# Design review: a minibinder against flagellar secretion chaperone FliS

The target is the bacterial flagellar secretion chaperone FliS.

Target sequence: MSSNNGYEKYKKVDVSTASQNRLIVMLYDGAIKFLETACAAMDKKHGTEEAHNNIVKAQEIIYELLSSLNYEAGDIAHRLASIYTYMNQKLTEGNISKTKPPLLEVIRYLKELKTAWEGVEEQMSKANTENKTSANNNNSKDNSSSSSNTDSKLNITG

Starting binder: MIKFLQMLMRLMIPLVEDDDEEAKKLLKKFKKLFKKVEKNGDEEDEKEALETFEKFFKHVLEKQ

In silico complex, binder last:
Amino acid sequence: MSSNNGYEKYKKVDVSTASQNRLIVMLYDGAIKFLETACAAMDKKHGTEEAHNNIVKAQEIIYELLSSLNYEAGDIAHRLASIYTYMNQKLTEGNISKTKPPLLEVIRYLKELKTAWEGVEEQMSKANTENKTSANNNNSKDNSSSSSNTDSKLNITG
Amino acid sequence: MIKFLQMLMRLMIPLVEDDDEEAKKLLKKFKKLFKKVEKNGDEEDEKEALETFEKFFKHVLEKQ
């Protein structure tokens, strides 16, 4: 009776992990929105307090993500901790100076992290990623890589 | 997992503004669900806690 609670929770944790990843992406989106609001507030005549409050709200999200990292997961957790720490430092700098560039830099990092999280989730949910790349990598006749009419090999500018 | 729900609860608290009755209501509901999960580990209570946070966070973002 006392020994039956462990392994059922292990199975349900796997399902909860997928839900956690979705909510983490939502937290990134929220932090981005707070910082965008702070940037807009910096253009307002009386927007200093609004900018401060929104920067702090974004920092709250980043601090909680940082403090909840599972370092037993290995090297990725340490790398995320460094990135989150840097982002909070930049937001403090932007809040003190009331300038947009530090906030815009953090917004860029949040968007990159969001994309990386979505990519990891996609890899974990798919058993085989090879079968879709080997079918269409030869040329441009599949149209999936050049849907914008630029079919020249070297005309695409980054 | 309990750690993730705990992180969400700690994030909710500073986001509740004094005049936001809906946010207060959702935080109270989340706290109650968190306590149930902490004691019983019920998967349905975990799911409802996550959904309650999602409603809370969307509400907060819309008010901004």

Every structure here is predicted, and every binding outcome is computed from those structures rather than measured.

## The helix 3 face

Trial 1. Consider Pro14Tyr with Phe57His. Relative to the template, meaning the best design so far, predicted affinity is sharply lowered. Binder Phe57 lies against target Met26, Leu27, Gly30 and Ile61, whereas histidine keeps only Met26, hydrogen bonding to its backbone. Binder Tyr14 retains proline's contact with target Glu60 and adds target Lys57. A smaller, polar ring at position 57 plausibly covers the nonpolar patch poorly, though either substitution could contribute. Neither is kept.

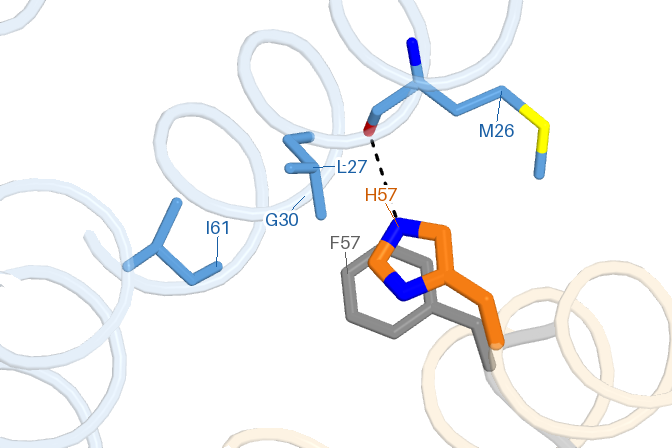
Phe57His beside target Met26, Leu27, Gly30 and Ile61, with the old side chain gray, the new one orange and target residues blue. These views use one predicted model apiece and draw its polar contacts as dashes; the discussion ignores those that don't recur across predictions.

Trial 2. If Leu61Gly is made, binding is predicted to be severely compromised. Near the end of helix 3, binder Leu61 covers target Gly30, Lys33 and Phe34, while glycine only grazes Phe34. The likely cost is lost hydrophobic packing, perhaps compounded by glycine's tendency to fray a helix. Leucine stays.

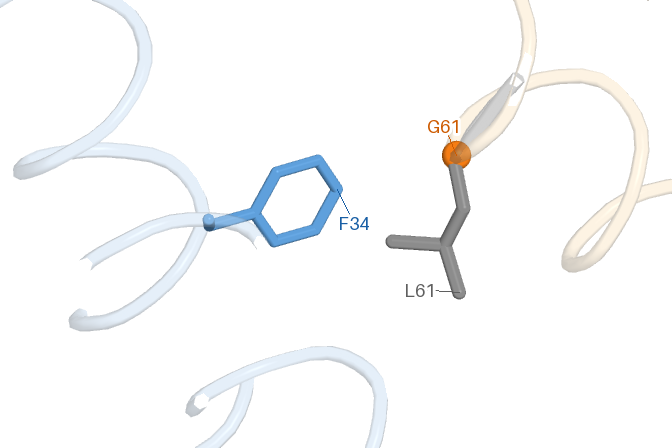
Leu61Gly near target Phe34, with the old binder laid onto the new pose.

Trial 3. Once Glu43Lys is introduced, the modelled interaction weakens greatly. Binder Glu43 forms a salt bridge with target Lys12, but lysine finds no lasting partner. The binder shifts, and its Lys3 replaces its Arg10 in pairing with target Glu64. Repulsion between the new lysine and target Lys12 is a reasonable inference. The template is unchanged.

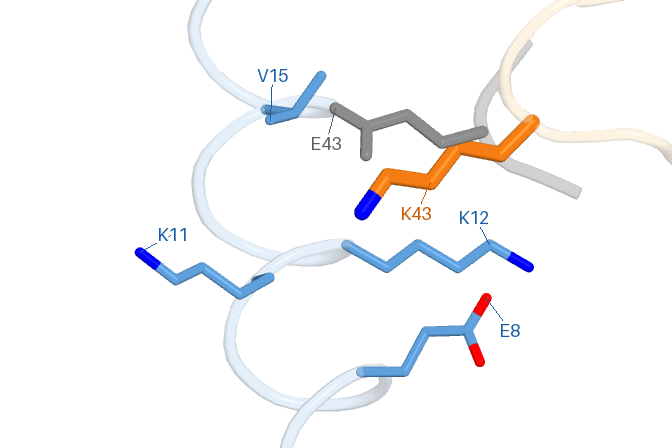
Glu43Lys with target Glu8, Lys11, Lys12 and Val15.

## The start of helix 1

Trial 4. With Phe4Ile and Leu8Phe, predicted binding suffers badly. In the template, binder Phe4 rests on target Gln20, Leu23 and Ile24, and binder Leu8 just reaches Leu23. The variant cannot be placed reliably, so its contacts are unknown. Moving aromatic bulk one turn along the helix may spoil the fit. Both substitutions are dropped.

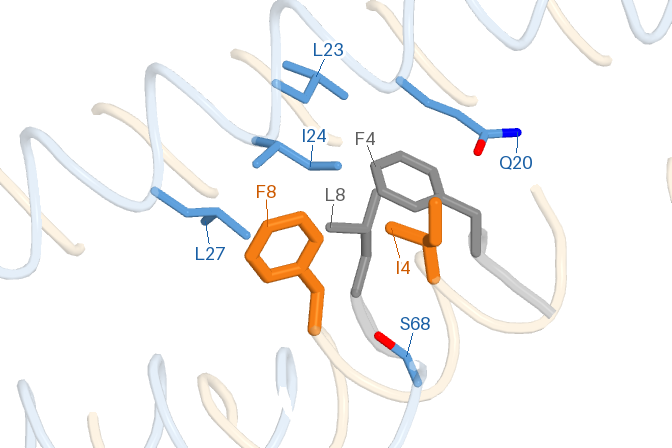
Phe4Ile and Leu8Phe laid onto the earlier pose, with target Gln20, Leu23, Ile24, Leu27 and Ser68.

Trial 5. The complex bearing Met7Phe is expected to be far looser than the template's. Binder Met7 fits against target Leu27, Glu64 and Ser68, and with phenylalanine no dependable binding arrangement emerges. A rigid ring may be unable to follow the path of the flexible methionine, which is retained.

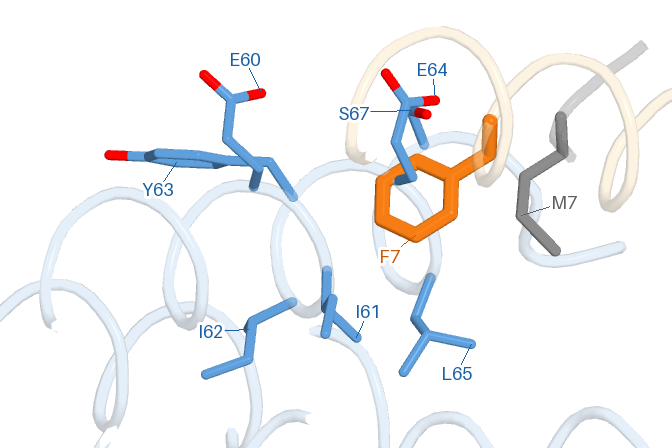
Met7Phe laid onto the earlier pose, near target Glu60, Ile61, Glu64 and Ser67.

## The middle of helix 3 and its surroundings

Trial 6. Consider Asp42Ser with Leu50Met. Predicted affinity is raised relative to the template. Binder Leu50 contacts target Leu23, and the longer methionine holds that contact while extending to target Ser19. Binder position 42, in a loop, has no persistent target contact in either form. The added reach is the visible explanation, although it is not tested alone. Both substitutions enter the template.

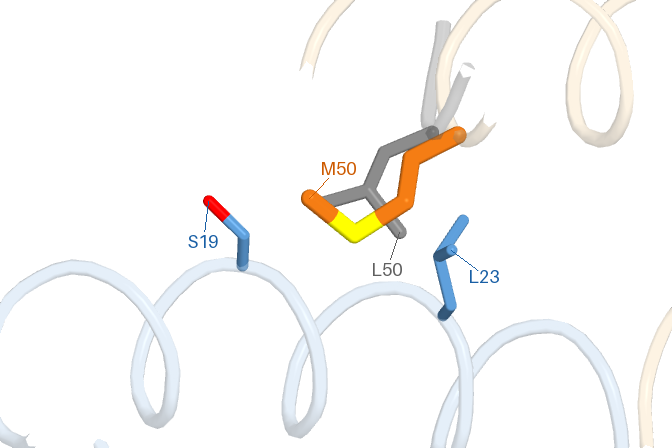
Leu50Met with target Ser19 and Leu23.

Trial 7. If Glu48Lys is made, predicted binding is essentially untouched. Neither side chain at this helix 3 position engages the target, which probably explains why the charge reversal is tolerated. The template keeps Glu48.

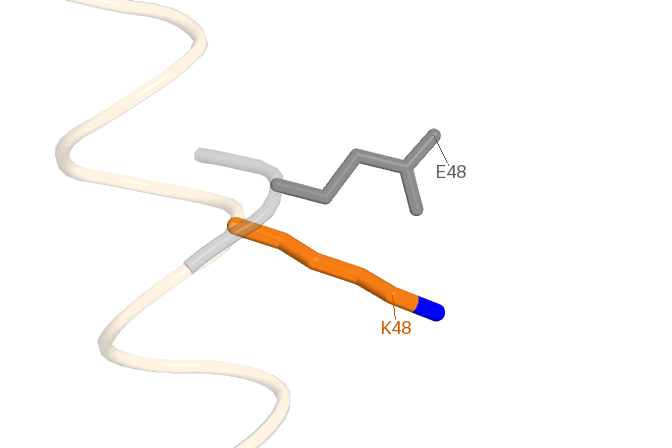
Glu48Lys, with no target residue close enough to draw.

Trial 8. Once Arg10Lys and Phe53Asn are introduced, the computed interaction weakens drastically. Binder Arg10 in helix 1 makes a salt bridge with target Glu64, and binder Phe53 in helix 3 leans on target Met26 and Leu27. The variant has no trustworthy placement. Lysine preserves the charge while asparagine gives up a hydrophobic ring, making position 53 the stronger suspect, though unproven. Neither is adopted.

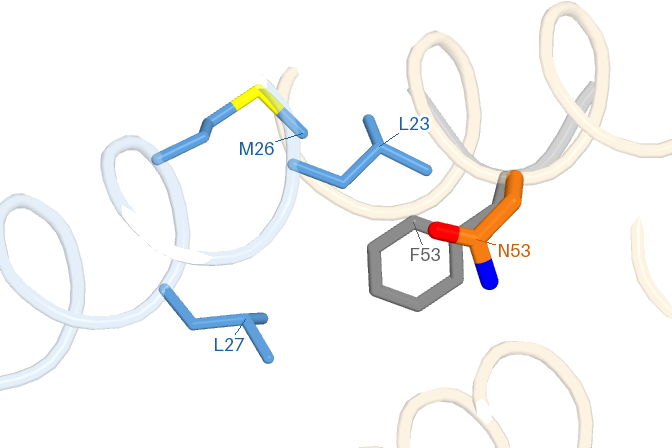
Phe53Asn laid onto the earlier pose, with target Leu23, Met26 and Leu27.

## The margins of the interface

Trial 9. As for Lys3Asp with Phe4Ser, predicted binding is about the same. Binder Phe4 contacts target Gln20, Leu23, Ile24 and Thr157, while serine only skims the first two. Binder position 3 loses a faint contact with target Gly158. The binder repositions and its Leu8 settles onto target Leu23, possibly compensating. Phe4 thus appears dispensable in this pairing, but the template stays as it is.

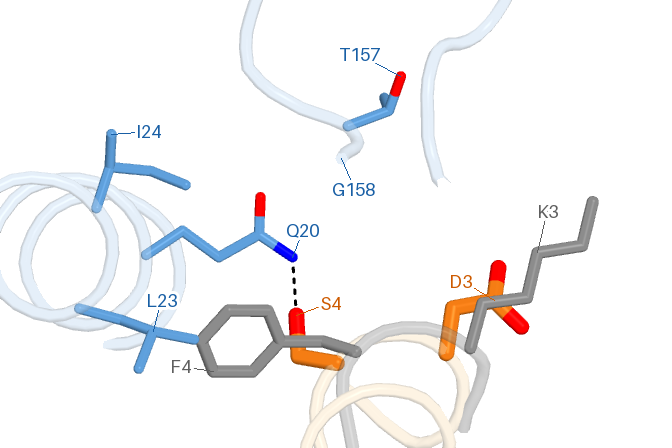
Phe4Ser and Lys3Asp with target Gln20, Leu23, Ile24, Thr157 and Gly158.

Trial 10. The complex bearing Met9Gln and Glu46Met is predicted to be tighter than the template's. Neither position, in helices 1 and 3 respectively, holds a target contact before or after. Elsewhere, binder Glu54 gains target Leu23 and binder Leu11 loses target Glu64. These contacts do not explain the improvement. Both substitutions are carried forward.

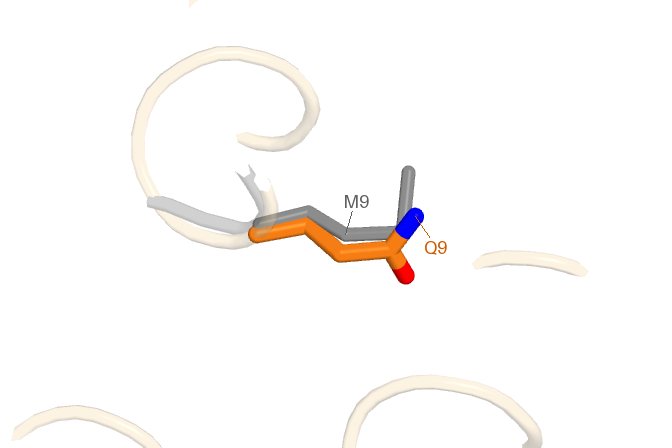
Met9Gln, with no target residue near enough to show.

## The central patch and its charged borders

Trial 11. Consider Glu54Val with Leu61Glu. Predicted affinity is lowered. Valine at binder position 54 keeps target Met26 but gives up Leu23 and the salt bridge to Arg22. Binder Glu61 keeps target Lys33, without forming a salt bridge, and loses Gly30 and Phe34. Either the lost charge pair or the lost nonpolar cover could be responsible, and the pair is set aside.

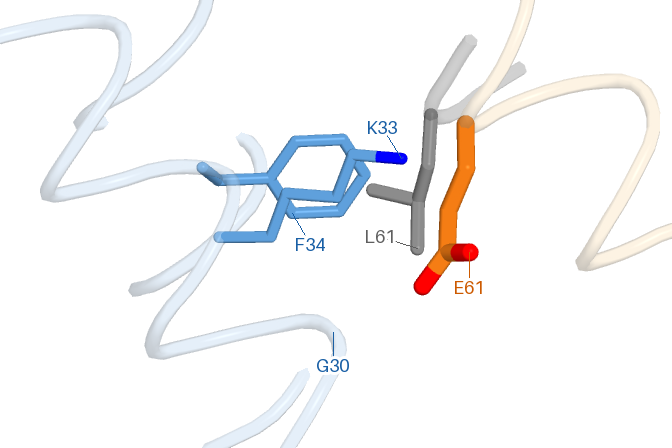
Leu61Glu with target Gly30, Lys33 and Phe34.

Trial 12. If Met7Leu and Leu8Ile are made, binding is expected to be heavily compromised. Binder position 7 trades target Glu64 for Ser67 and Ser68, while the glancing contact of position 8 moves from target Leu23 to Leu27. Together with Met7Phe, this suggests that methionine's unbranched shape matters, although isoleucine, a poorer helix former than leucine, may share the blame. Neither is kept.

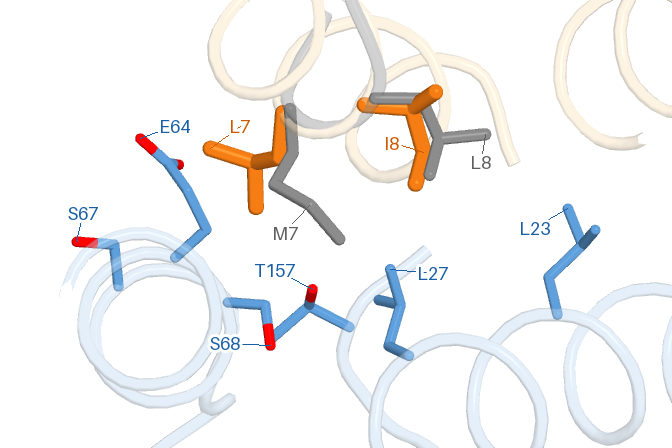
Met7Leu and Leu8Ile with target Leu23, Leu27, Glu64, Ser67 and Ser68.

Trial 13. Once Arg10Phe and Lys58Glu are introduced, the modelled interaction weakens greatly. Binder Arg10 loses its salt bridge to target Glu64, which phenylalanine merely brushes. Binder position 58 contacts target Met26 as either lysine or glutamate. The broken bridge is the clearer explanation, though the charge reversal may also matter. The template stands.

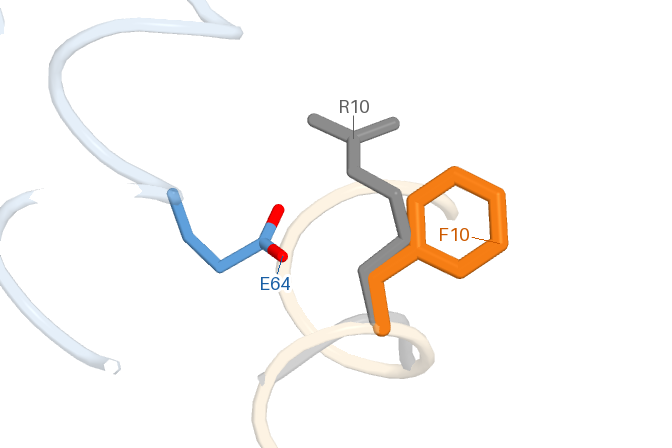
Arg10Phe near target Glu64, with the old binder laid onto the new pose.

Trial 14. With Met1His and Glu54Trp, predicted binding suffers severely. The binder's terminal Met1 lies against target Ser16 and Gln20, and its Glu54 pairs with target Arg22 beside Leu23 and Met26. The variant's position on the target is uncertain. Tryptophan removes the charge and may crowd the site, but its effect cannot be separated from histidine's. Both are discarded.

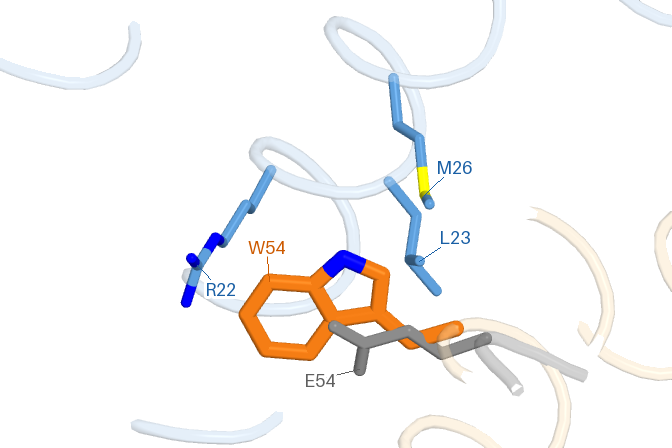
Glu54Trp with target Arg22, Leu23 and Met26.

## Along helix 3 to the C-terminus

Trial 15. The complex bearing Leu8Ile and Glu43Asp is expected to be looser than the template's. Binder Glu43 has no stable target contact in this template, and aspartate forms a salt bridge with target Lys12. Binder position 8 loses its slight contact with target Leu23. The contacts alone do not explain the decline; isoleucine may disturb helix 1. Neither substitution is retained.

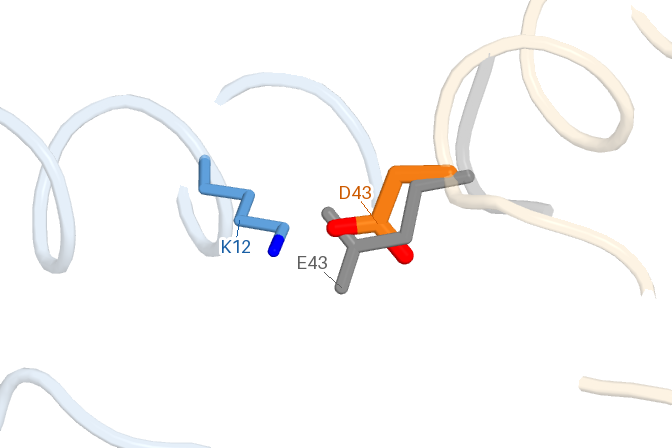
Glu43Asp with target Lys12.

Trial 16. Consider Glu43Phe with Phe57Tyr. Predicted affinity is much lowered. Binder Phe43 gains only a fleeting contact with target Val15. Binder Tyr57 keeps target Met26, Leu27 and Gly30 but loses Ile61, and the salt bridge from binder Glu17 to target Lys57 disappears. As with histidine, a polar group at binder position 57 may suit this patch poorly, though neither trial isolates it. The template is unchanged.

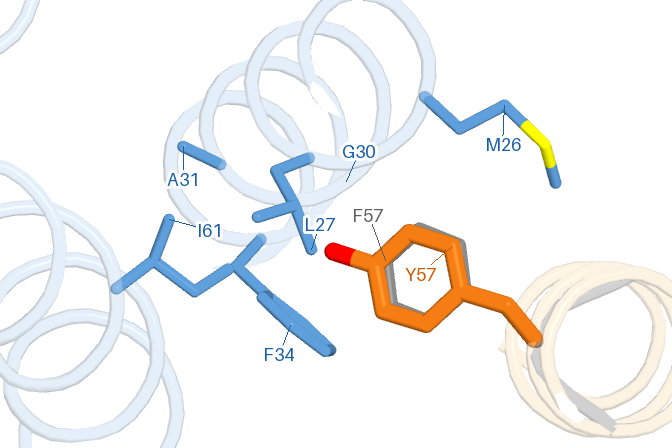
Phe57Tyr with target Met26, Leu27, Gly30 and Ile61, the old binder laid onto the new pose.

Trial 17. If Glu54Ser and Gln64Tyr are made, predicted binding is compromised. Binder Ser54 keeps only target Met26, forfeiting the Arg22 bridge. At the binder's C-terminus, Tyr64 retains target Lys33 and Phe34 and adds a hydrogen bond to target Lys57, which loses its bridge to binder Glu17. The new bond may come at the expense of that charge pair. Both substitutions are left out.

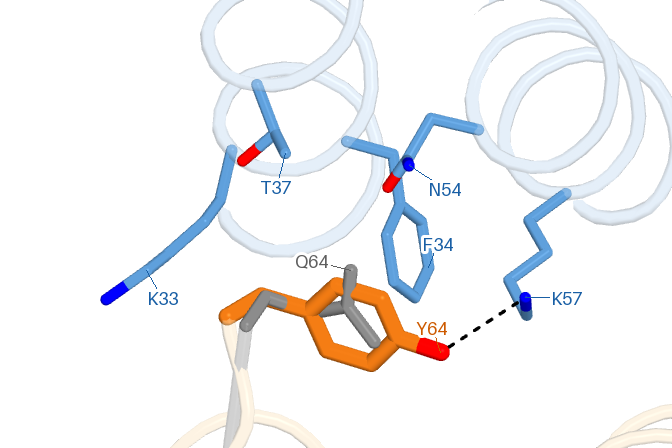
Gln64Tyr with target Lys33, Phe34, Thr37, Asn54 and Lys57.

Trial 18. Once Glu54Ala and Leu61Arg are introduced, the computed interaction weakens sharply. Binder Ala54 still meets target Met26 but cannot pair with Arg22. Binder Arg61 only grazes target Asp29 and Gly30, losing leucine's packing and the backbone hydrogen bond with target Lys33, and the binder shifts. Helix 3 has plausibly lost two supports at once. Neither is carried forward.

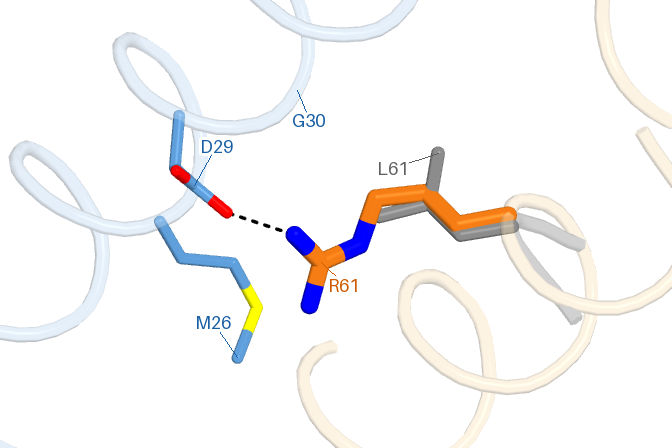
Leu61Arg with target Met26, Asp29 and Gly30, the old binder laid onto the new pose.

## Helix 1 opposite target Glu60

Trial 19. In the case of Pro14Ala, predicted binding improves. Both residues contact target Glu60, while elsewhere binder Leu11 gains target Glu64 and binder Val60 gains target Phe34. That Leu11 contact also appears in several poorer variants, so it is unlikely to be the whole cause. Alanine supplies the backbone amide hydrogen that proline lacks and may make helix 1 more regular. It joins the template.

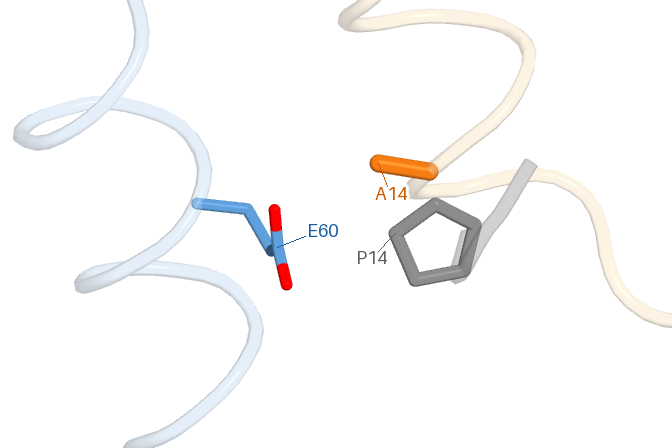
Pro14Ala with target Glu60.

## The interface as a whole

The best design carries Met9Gln, Pro14Ala, Asp42Ser, Glu46Met and Leu50Met. It is predicted to bind far better than the starting binder, with a confidently modelled interface.

Final binder: MIKFLQMLQRLMIALVEDDDEEAKKLLKKFKKLFKKVEKNGSEEDMKEAMETFEKFFKHVLEKQ

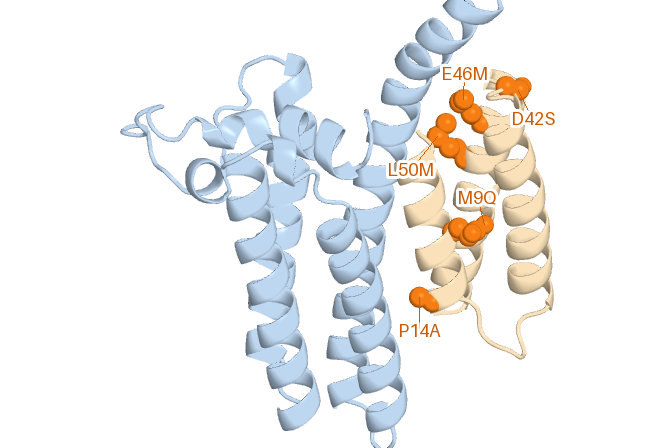
The whole final complex, target pale blue and binder pale orange, with side chains that differ from the start as orange spheres.

The predictions favor a hydrophobic binder face over target Leu23, Met26, Leu27, Gly30, Phe34 and Ile61. Single substitutions support a flexible methionine at binder position 7 and a substantial nonpolar side chain, leucine, at 61. Paired substitutions point less directly to phenylalanine at 53 and 57 and methionine at 50. Binder Leu11 lies centrally but is untested, while Phe4 can be spared in at least one context. At position 14, small, helix-forming alanine is preferred to proline.

Around that face, the predictions favor complementary charges: binder Arg10 with target Glu64, binder Glu54 with target Arg22, and binder Glu43 near target Lys12. Binder Glu17 also pairs with target Lys57, though it is never varied. The clearest things to avoid are lysine at binder position 43, phenylalanine at 7 and glycine at 61. On paired evidence only, the predictions also disfavor polar groups at 53 or 57, a charge at 61, and replacement of binder Leu8, Arg10 or Glu54.